# Antibody substitutions against a DUF5615 protein

The target is a bacterial DUF5615 domain-containing protein.

Target sequence: MTPPKLYLDEDVDPLLAKVLRDRGYDVIAIHEIGQKSLRDREQLEFAINHGRAFLTHNVKHFVQLAQEYVTFQRPHFGIIVSNHLVFKELLRRTLRLLHQQSAENLRNQLIWLHNYK

Starting Fv, numbered sequentially along each chain: VH: QVQLVQSGAEVKKPGASVKVSCKASGYTFTISAIHWVRQAPGQGLEWMGTILPSTGKTNYAQKFQGRVSMTRDTSTSTVYMELSSLRYEDTAVYYCARQDIRKSPGFPGRFFVAIEYWGQGTLVTVSS VL: QSVLTQPASVSGSPGQSITISCTGTSSDVGGVDFASWYQQHPGKAPKLMIYEVSKRLSGVSSRFSGSKSGNTASLTISGLQAEDEADYYCFSTGEEFTLVFGGGTKLTVL

Backbone model:
């Protein structure tokens, strides 16, 4: 059972990546790698090319992208959406997701962090 | 119950256009993509394109780019496929089909990617 | 444009097993990872049998199974029956957010 690898969108608090790495998870935030801000699809493709599930607060646009990917059978490693949360709650839900889910379980799935509260 | 009911058979001359309708019922119209698939006599199935009824966004097979237009009317739960500059080889049965998007039971539930529900088909005959 | 290659025809006797292959020519994206299988009897709309490579649609006989290996998806029909005589199509991703059917396989039950 392989743990998920995460890629955090620009709108996600990058402290989450640091705290999750301290817990032994493989997490990268866009803020940490000097990557130029990308459009929504390019951001998702970057995550896909690196074998990572994508966590974002841009719910509307990434739900629409998830629908496109499933419609045209485009593989991805998971799209995780959440409204903005206070950091403690964001961390708690993300930890629950990472504890309960393998990388394989996230493949091609749209996941709401709300379901991990 | 999910149903897709298409408009009736049509006979057209070369160079004309045809517009086939597909009325959806038994589900929330905007949640599922609608595909258009045709089949010429004695031939295989051919995907023409897809419309997402929520936004109206379309993707077409390259072969039909420039000749096909797919639209929808959310107030009547109806999608349309219009094929222009008709040729004899466009004679075919044209199907609309609904992509089924469901979460399977279990953890965390998987997207179901399939085309389960099909319209009855519309024969379009192109003859002089 | 991606092509899904199927044999033009296969045949079998009642009670036997047959396998229909579907081989993608796609790039590194997609291929047959989401392949679905449709059965079509003459004059009828296609009927979904298998989706996501190996999942049977509710109501489809357990005689129908799907699998994949590399860039080839396979539909296997065991306990072959006369009503299984039909055309079979695989369907999967094409290039640049398109979809494609295989060329179809005519199954004859002898």
């Amino acid at each position: 059972m392989t743990p998920p690898k995460l890629y955090l969108d620009e709108d996600v608090d990058p402290l989450l990546a640091k705290v999750l790495r301290d817990r032994g998870y493989d997490v990268i935030a866009i803020h940490e790698i000097g990557q130029k801000s990308l459009r929504d699809r390019e951001q998702l493709e970057f995550a896909i090319n690196h074998g990572r599930a994508f966590l974002t607060h841009n719910v509307k646009h990434f739900v629409q992208l998830a629908q496109e990917y499933v419609t045209f059978q485009r593989p991805h490693f998971g799209i995780i959406v959440s409204n903005h949360l206070v950091f403690k709650e964001l961390l708690r839900r993300t930890l629950r997701l990472l504890h309960q889910q393998s990388a394989e379980n996230l493949r091609n799935q749209l996941i709401w962090l709300h379901n991990y509260k | 119950q999910v149903q897709l009911v298409q408009s009736g058979a049509e006979v057209k001359k070369p160079g004309a256009s045809v517009k086939v309708s597909c009325k959806a019922s038994g589900y929330t119209f905007t949640i599922s993509a609608i595909h258009w698939v045709r089949q010429a006599p004695g031939q295989g199935l051919e995907w023409m394109g897809t419309i997402l009824p929520s936004t109206g966004k379309t993707n077409y097979a390259q072969k039909f780019q420039g000749r096909v237009s797919m639209t929808r009317d959310t107030s009547t739960s109806t999608v349309y496929m219009e094929l222009s500059s008709l040729r004899y080889e466009d004679t075919a049965v044209y199907y609309c089909a609904r992509q089924d998007i469901r979460k399977s039971p279990g953890f965390p539930g998987r997207f179901f990617v399939a085309i389960e529900y099909w319209g009855q088909g519309t024969l379009v005959t192109v003859s002089s | 444009q991606s092509v899904l290659t199927q044999p033009a025809s296969v045949s079998g006797s009642p009670g036997q097993s047959i396998t229909i292959s579907c081989t993608g020519t796609s790039s590194d994206v997609g291929g047959v990872d989401f392949a679905s299988w449709y059965q079509q009897h003459p004059g009828k709309a296609p009927k979904l049998m298998i989706y996501e490579v190996s999942k049977r649609l509710s109501g489809v006989s357990s005689r129908f199974s799907g699998s994949k290996s590399g860039n080839t998806a396979s539909l296997t029909i065991s306990g072959l029956q006369a009503e299984d005589e039909a055309d079979y199509y695989c369907f999967s991703t094409g290039e640049e957010f398109t979809l494609v059917f295989g060329g179809g396989t005519k199954l004859t039950v002898l």

Every structure and outcome here is computed, and none rests on a binding measurement.

## Around target Phe72 and Gln109

What does VH T50V/F111A do to the starting design?

Result: The predicted effect is strongly negative. Originally, VH Thr50 rests against target Phe72, while VH Phe111 lies along target Gln109 and Leu110 and makes a backbone hydrogen bond to Gln109. The mutant cannot be placed reliably. Removing the large ring plausibly costs packing, but neither substitution is isolated. The starting design remains the incumbent, the best so far.

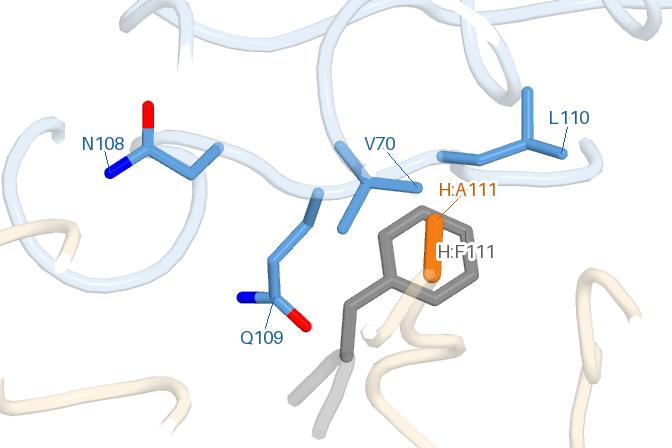
VH F111A, with the old side chain gray, the new one orange, and target Val70, Asn108, Gln109 and Leu110 blue. The close-ups each come from a single predicted structure, whose polar contacts are dashed; the description keeps to bonds found in a majority of the models.

How does VH L52I/VL F97W fare?

Result: This mutant is more likely to bind, by the model, and becomes the incumbent. VH Leu52 touched target Gln67, whereas isoleucine meets Glu68 and Thr71 on the same helix. VL Trp97 keeps target Tyr69, Phe72 and Arg74, trading Arg41 for Glu68. A better fit along the helix, from either substitution or both, may outweigh the losses: VH Trp47's contact with target Phe72, VH Lys57's salt bridge to target Glu68, and VL Thr93's hydrogen bond to the target Phe72 backbone.

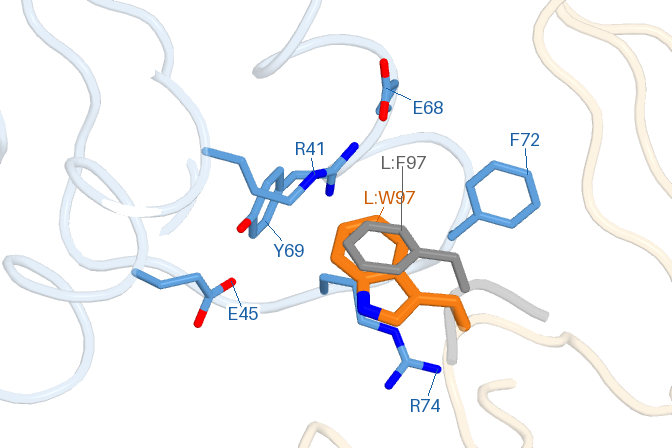
VL F97W beside target Arg41, Glu68, Tyr69, Phe72 and Arg74.

## Loops facing target Arg74, Gln67 and Gln109

Does VL E96Q alter the prediction?

Result: The predicted effect is neutral, so the incumbent stays. VL Glu96 only grazes target Arg74, and glutamine holds no lasting contact. The negative charge apparently contributes little, despite the nearby arginine.

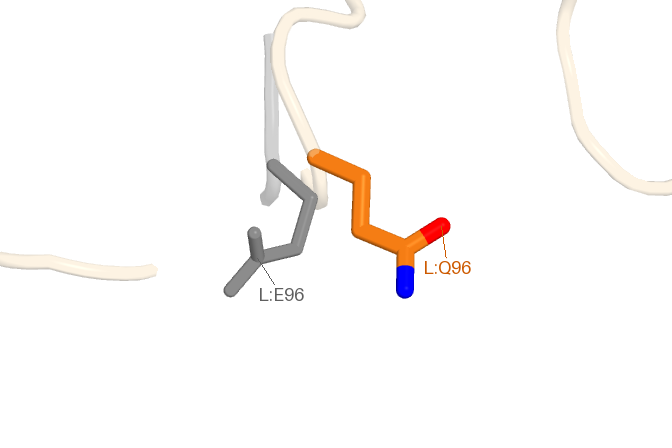
VL E96Q, with no target residue near enough to draw.

What follows from VH S54R?

Result: Modelled binding is about the same, and serine is kept. In CDR-H2, VH Ser54 brushes target Gln67, while the longer arginine reaches Gln64. The cost of ordering a flexible side chain may offset that contact.

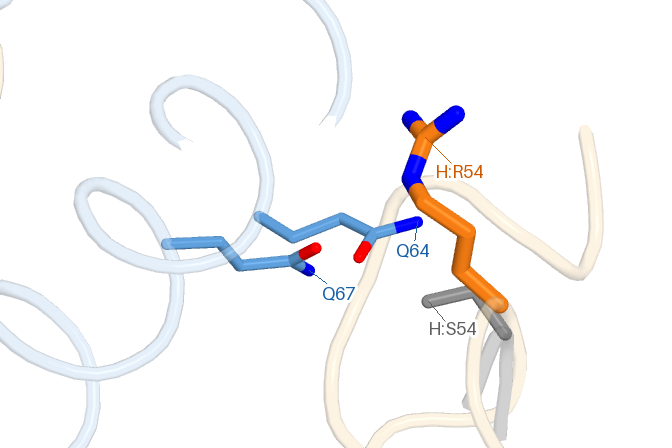
VH S54R near target Gln64 and Gln67.

How does VH R110Q/VL G30L compare with the incumbent?

Result: It is about as likely to bind, by the model, and is not adopted. VH Gln110 preserves arginine's contact with target Gln109 and adds a hydrogen bond, which may merely replace one to water. VL Gly30 skims target Pro75, and leucine finds no stable partner.

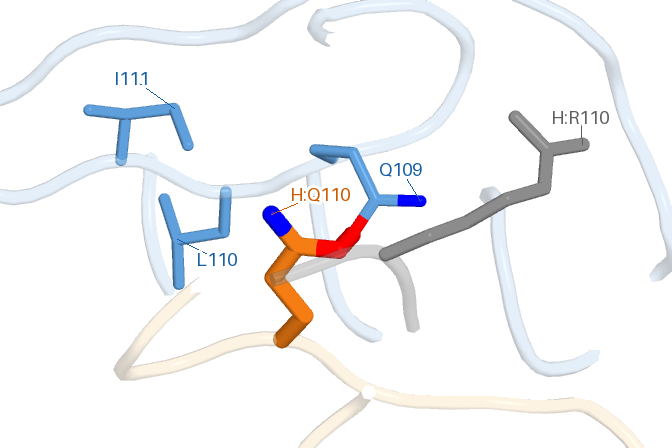
VH R110Q by target Gln109, Leu110 and Ile111, with the old binder overlaid on the new pose.

## Target Thr71 to Gln73 and the rim at Tyr116

What happens with VH T50S/VL F34M?

Result: The model makes binding much less likely, and both substitutions are dropped. VH Ser50 still meets target Phe72. VL Phe34 lay against target Gln73 and Asn108, but methionine scarcely reaches Gln73. VH Ile52 also loses target Thr71, although VH Trp47 regains target Phe72. A flexible chain may replace the flat ring poorly, but serine could share the blame.

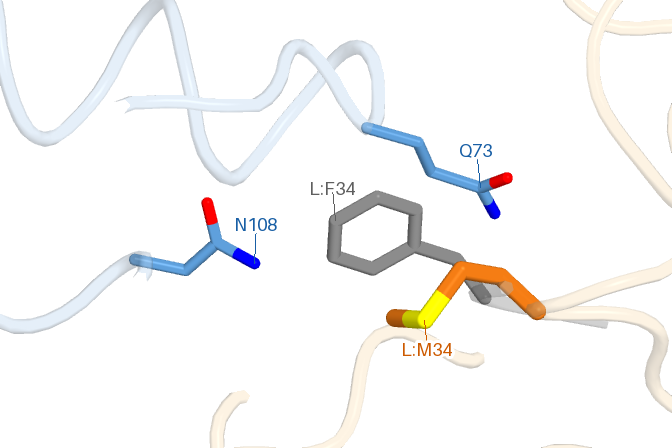
VL F34M with target Gln73 and Asn108.

What is the effect of VH F107A?

Result: The prediction hardly moves, and the incumbent stands. VH Phe107 in CDR-H3 leans on target Tyr116, while alanine has no persistent contact. This aromatic pairing therefore seems dispensable.

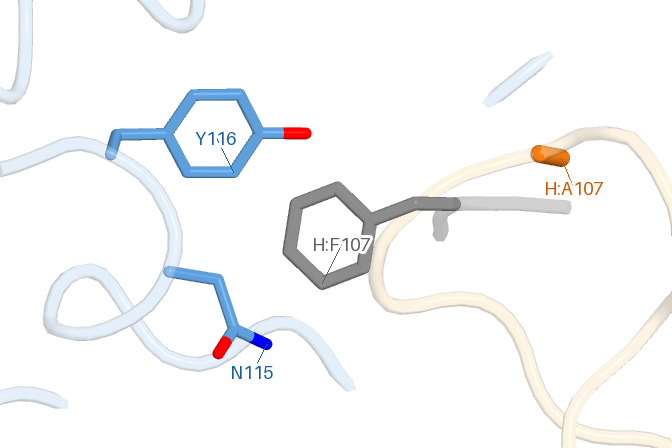
VH F107A near target Asn115 and Tyr116.

How does VL F34I perform?

Result: The predicted effect is negative, so phenylalanine stays. Isoleucine retains target Gln73 but gives up Asn108, and VL Thr93 loses its backbone hydrogen bond to Gln73. A new hydrogen bond from VH Ser54 to target Gln67 does not compensate. As with methionine, an aliphatic side chain seems unable to span both target loops as the ring does.

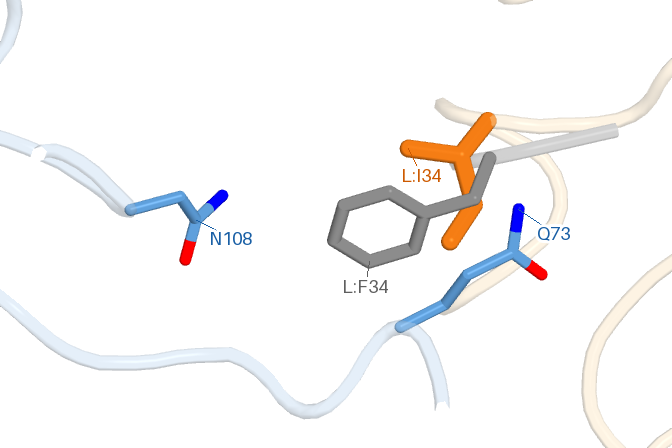
VL F34I beside target Gln73 and Asn108.

What does the model make of VH T50W?

Result: Binding is predicted to be far less likely, and threonine is retained. VH Thr50 sits against target Phe72, but the tryptophan mutant yields no trustworthy arrangement to inspect. Crowding is plausible, though it would not explain the valine and serine mutants, each of which carries a second substitution.

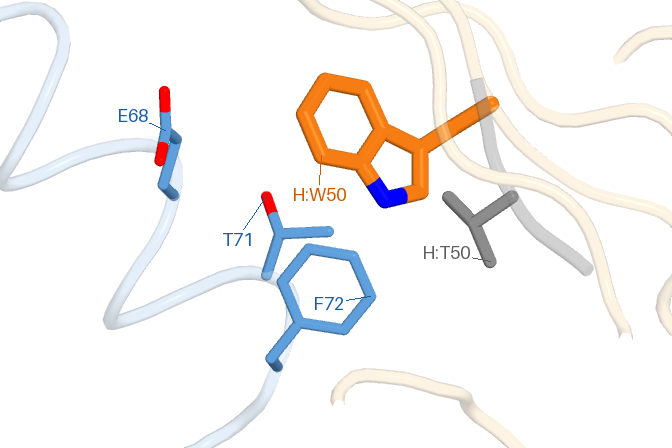
VH T50W with target Glu68, Thr71 and Phe72.

Where does VH I101E leave the design?

Result: Predicted binding is essentially unchanged, and the substitution is not kept. VH Ile101 has no regular partner, and glutamate only brushes target Gln67, Val70 and Thr71, while VH Ser54 gains a hydrogen bond to target Gln67. The new charge probably stays largely in water.

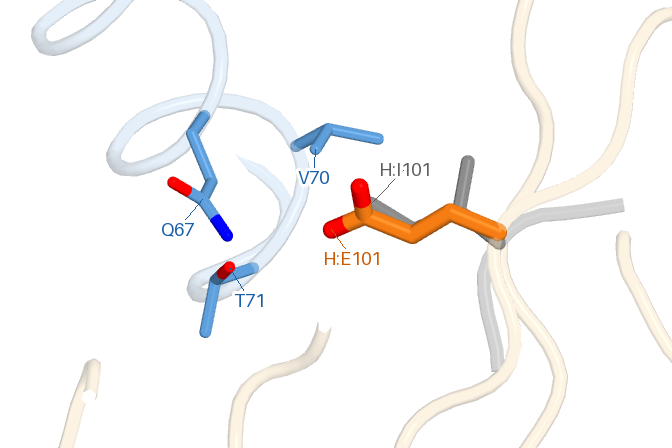
VH I101E near target Gln67, Val70 and Thr71.

What comes of VH I52L/Q99E?

Result: The predicted effect is large and negative, leaving the incumbent in place. Beforehand, VH Ile52 touches target Glu68 and Thr71, and VH Gln99 both contacts and hydrogen-bonds to Thr71. Afterwards, no dependable complex emerges. Because the starting design accommodates leucine, suspicion falls on burying glutamate's charge, although that substitution is not tested alone.

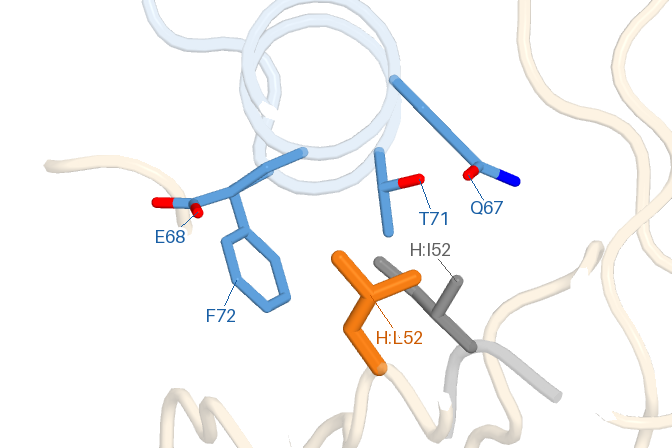
VH I52L beside target Gln67, Glu68, Thr71 and Phe72.

How does VH F107M fare?

Result: The model finds no appreciable difference, and phenylalanine remains. The contact moves from target Tyr116 to Asn105. Together with the alanine mutant, this suggests a tolerant position.

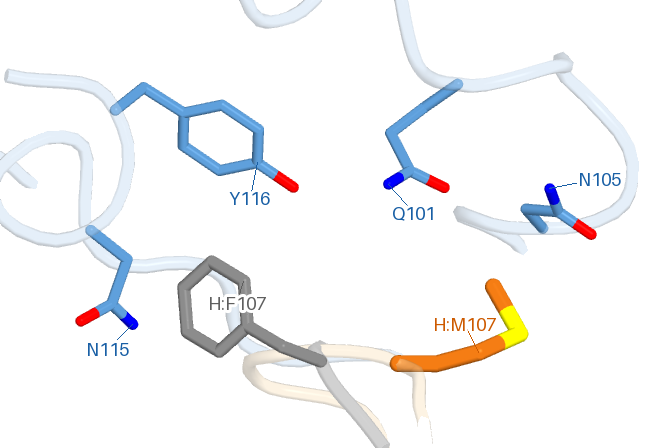
VH F107M among target Gln101, Asn105, Asn115 and Tyr116.

What does VL T93V do?

Result: The mutant is much less likely to bind, by the model, and is set aside. VL Thr93 in CDR-L3 hydrogen-bonds to target Gln73, partly through backbone. Valine touches Gln73 without those bonds. Since it has nearly the same shape, with a methyl replacing the hydroxyl, the lost polar group is the likely cause.

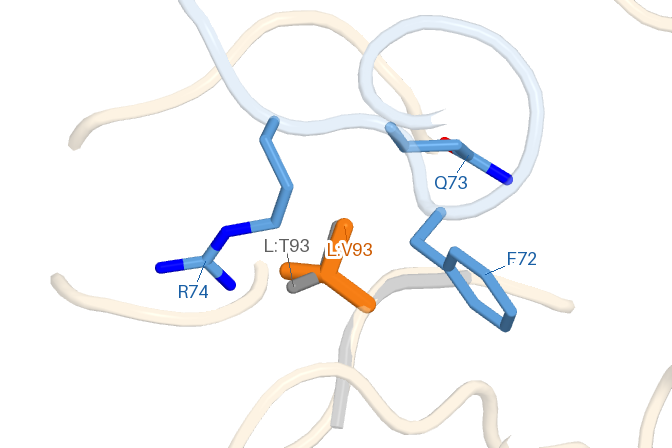
VL T93V with target Phe72, Gln73 and Arg74.

## Target Val70, Thr71 and Asn108

What happens with VH V113Y?

Result: The predicted effect is positive, and this mutant becomes the incumbent. VH Val113 contacts only target Val70. Tyrosine keeps that contact, extends to target Gln73 and Asn108, and hydrogen-bonds to the Asn108 backbone. Nearby, VH Ile101 gains target Val70 and VH Phe111 settles against target Ala66 and Gln109, while VH Gln99 lets go of target Thr71. A ring tipped with a hydroxyl seems to suit this mix of nonpolar surface and accessible backbone.

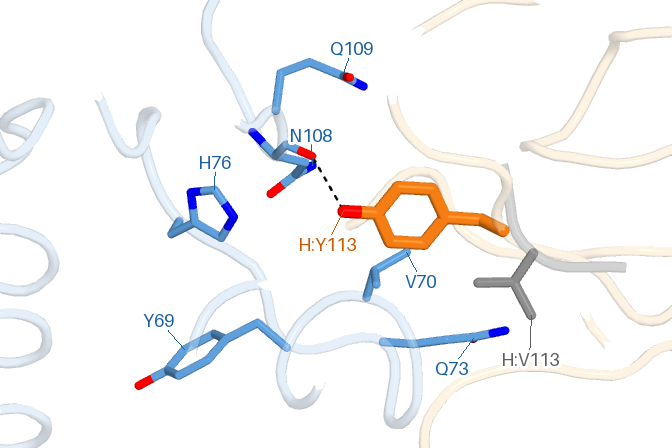
VH V113Y among target Val70, Gln73, Asn108 and Gln109.

What follows from VH Y113R?

Result: A strongly negative effect is predicted, so tyrosine stays. Arginine sustains none of tyrosine's contacts, and the binder shifts on the target. VH Ile101 loses target Val70, and VH Phe111 loses target Ala66 and its backbone hydrogen bond to Gln109. A site that accepts valine and tyrosine may be too nonpolar for a flexible, charged side chain.

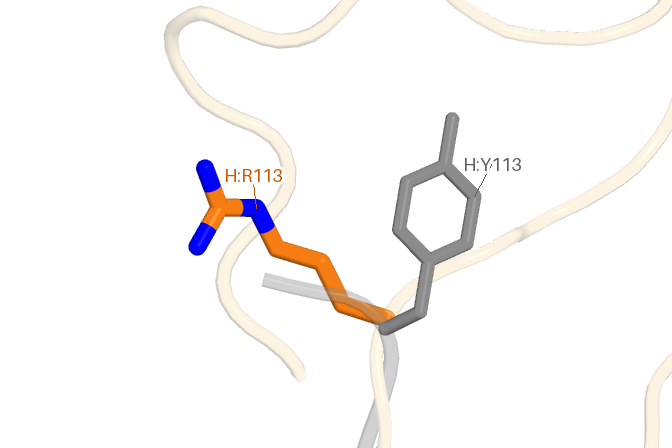
VH Y113R with the old binder overlaid on the new pose and no target residue near enough to draw.

Does VH A33I alter the prediction?

Result: The predicted effect is neutral, and alanine is kept. Either residue in CDR-H1 touches target Thr71, and in the mutant VH Ile52 also reaches target Gln67. The extra bulk appears to fit without adding much.

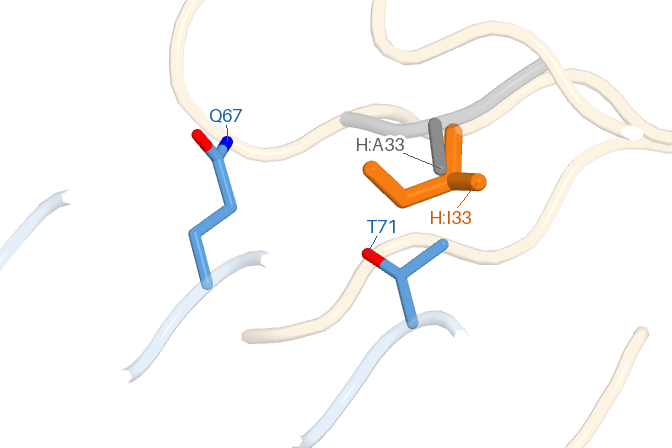
VH A33I near target Gln67 and Thr71.

## The whole interface

The best design overall carries VH L52I/V113Y and VL F97W. By the model, it is far more likely to bind than the starting design, and its interface is confidently predicted.

Final sequences: VH: QVQLVQSGAEVKKPGASVKVSCKASGYTFTISAIHWVRQAPGQGLEWMGTIIPSTGKTNYAQKFQGRVSMTRDTSTSTVYMELSSLRYEDTAVYYCARQDIRKSPGFPGRFFYAIEYWGQGTLVTVSS VL: QSVLTQPASVSGSPGQSITISCTGTSSDVGGVDFASWYQQHPGKAPKLMIYEVSKRLSGVSSRFSGSKSGNTASLTISGLQAEDEADYYCFSTGEEWTLVFGGGTKLTVL

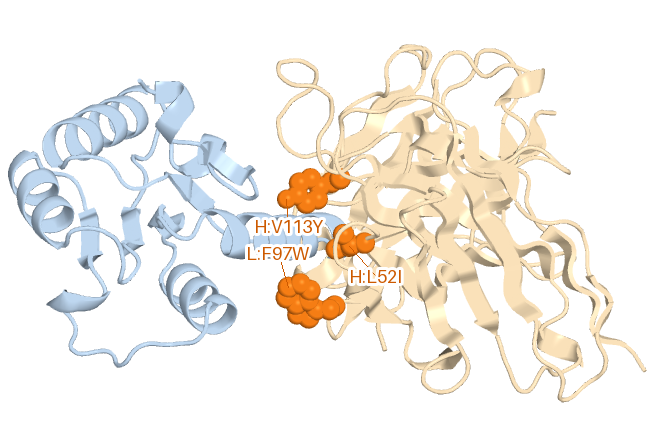
The final complex, with the target pale blue, the binder pale orange and side chains that differ from the start as orange spheres.

Along the target helix ending at Phe72, the predictions favor compact VH Thr50 and the combination of branched VH Ile52 with aromatic VL Trp97. Around target Gln73 and Asn108, they favor a hydroxyl at VL Thr93, a flat ring at VL Phe34 and a hydrogen-bonding aromatic at VH Tyr113. VH Phe111 probably anchors the binder to the target strand at Gln109 and Leu110.

The predictions disfavor tryptophan at VH 50, arginine at VH 113, valine at VL 93, aliphatic replacements at VL 34 and possibly glutamate at VH 99. The substitutions tried at VH 33, 54, 101, 107 and 110 and at VL 30 and 96 make little difference, so an added contact alone does not ensure better predicted binding.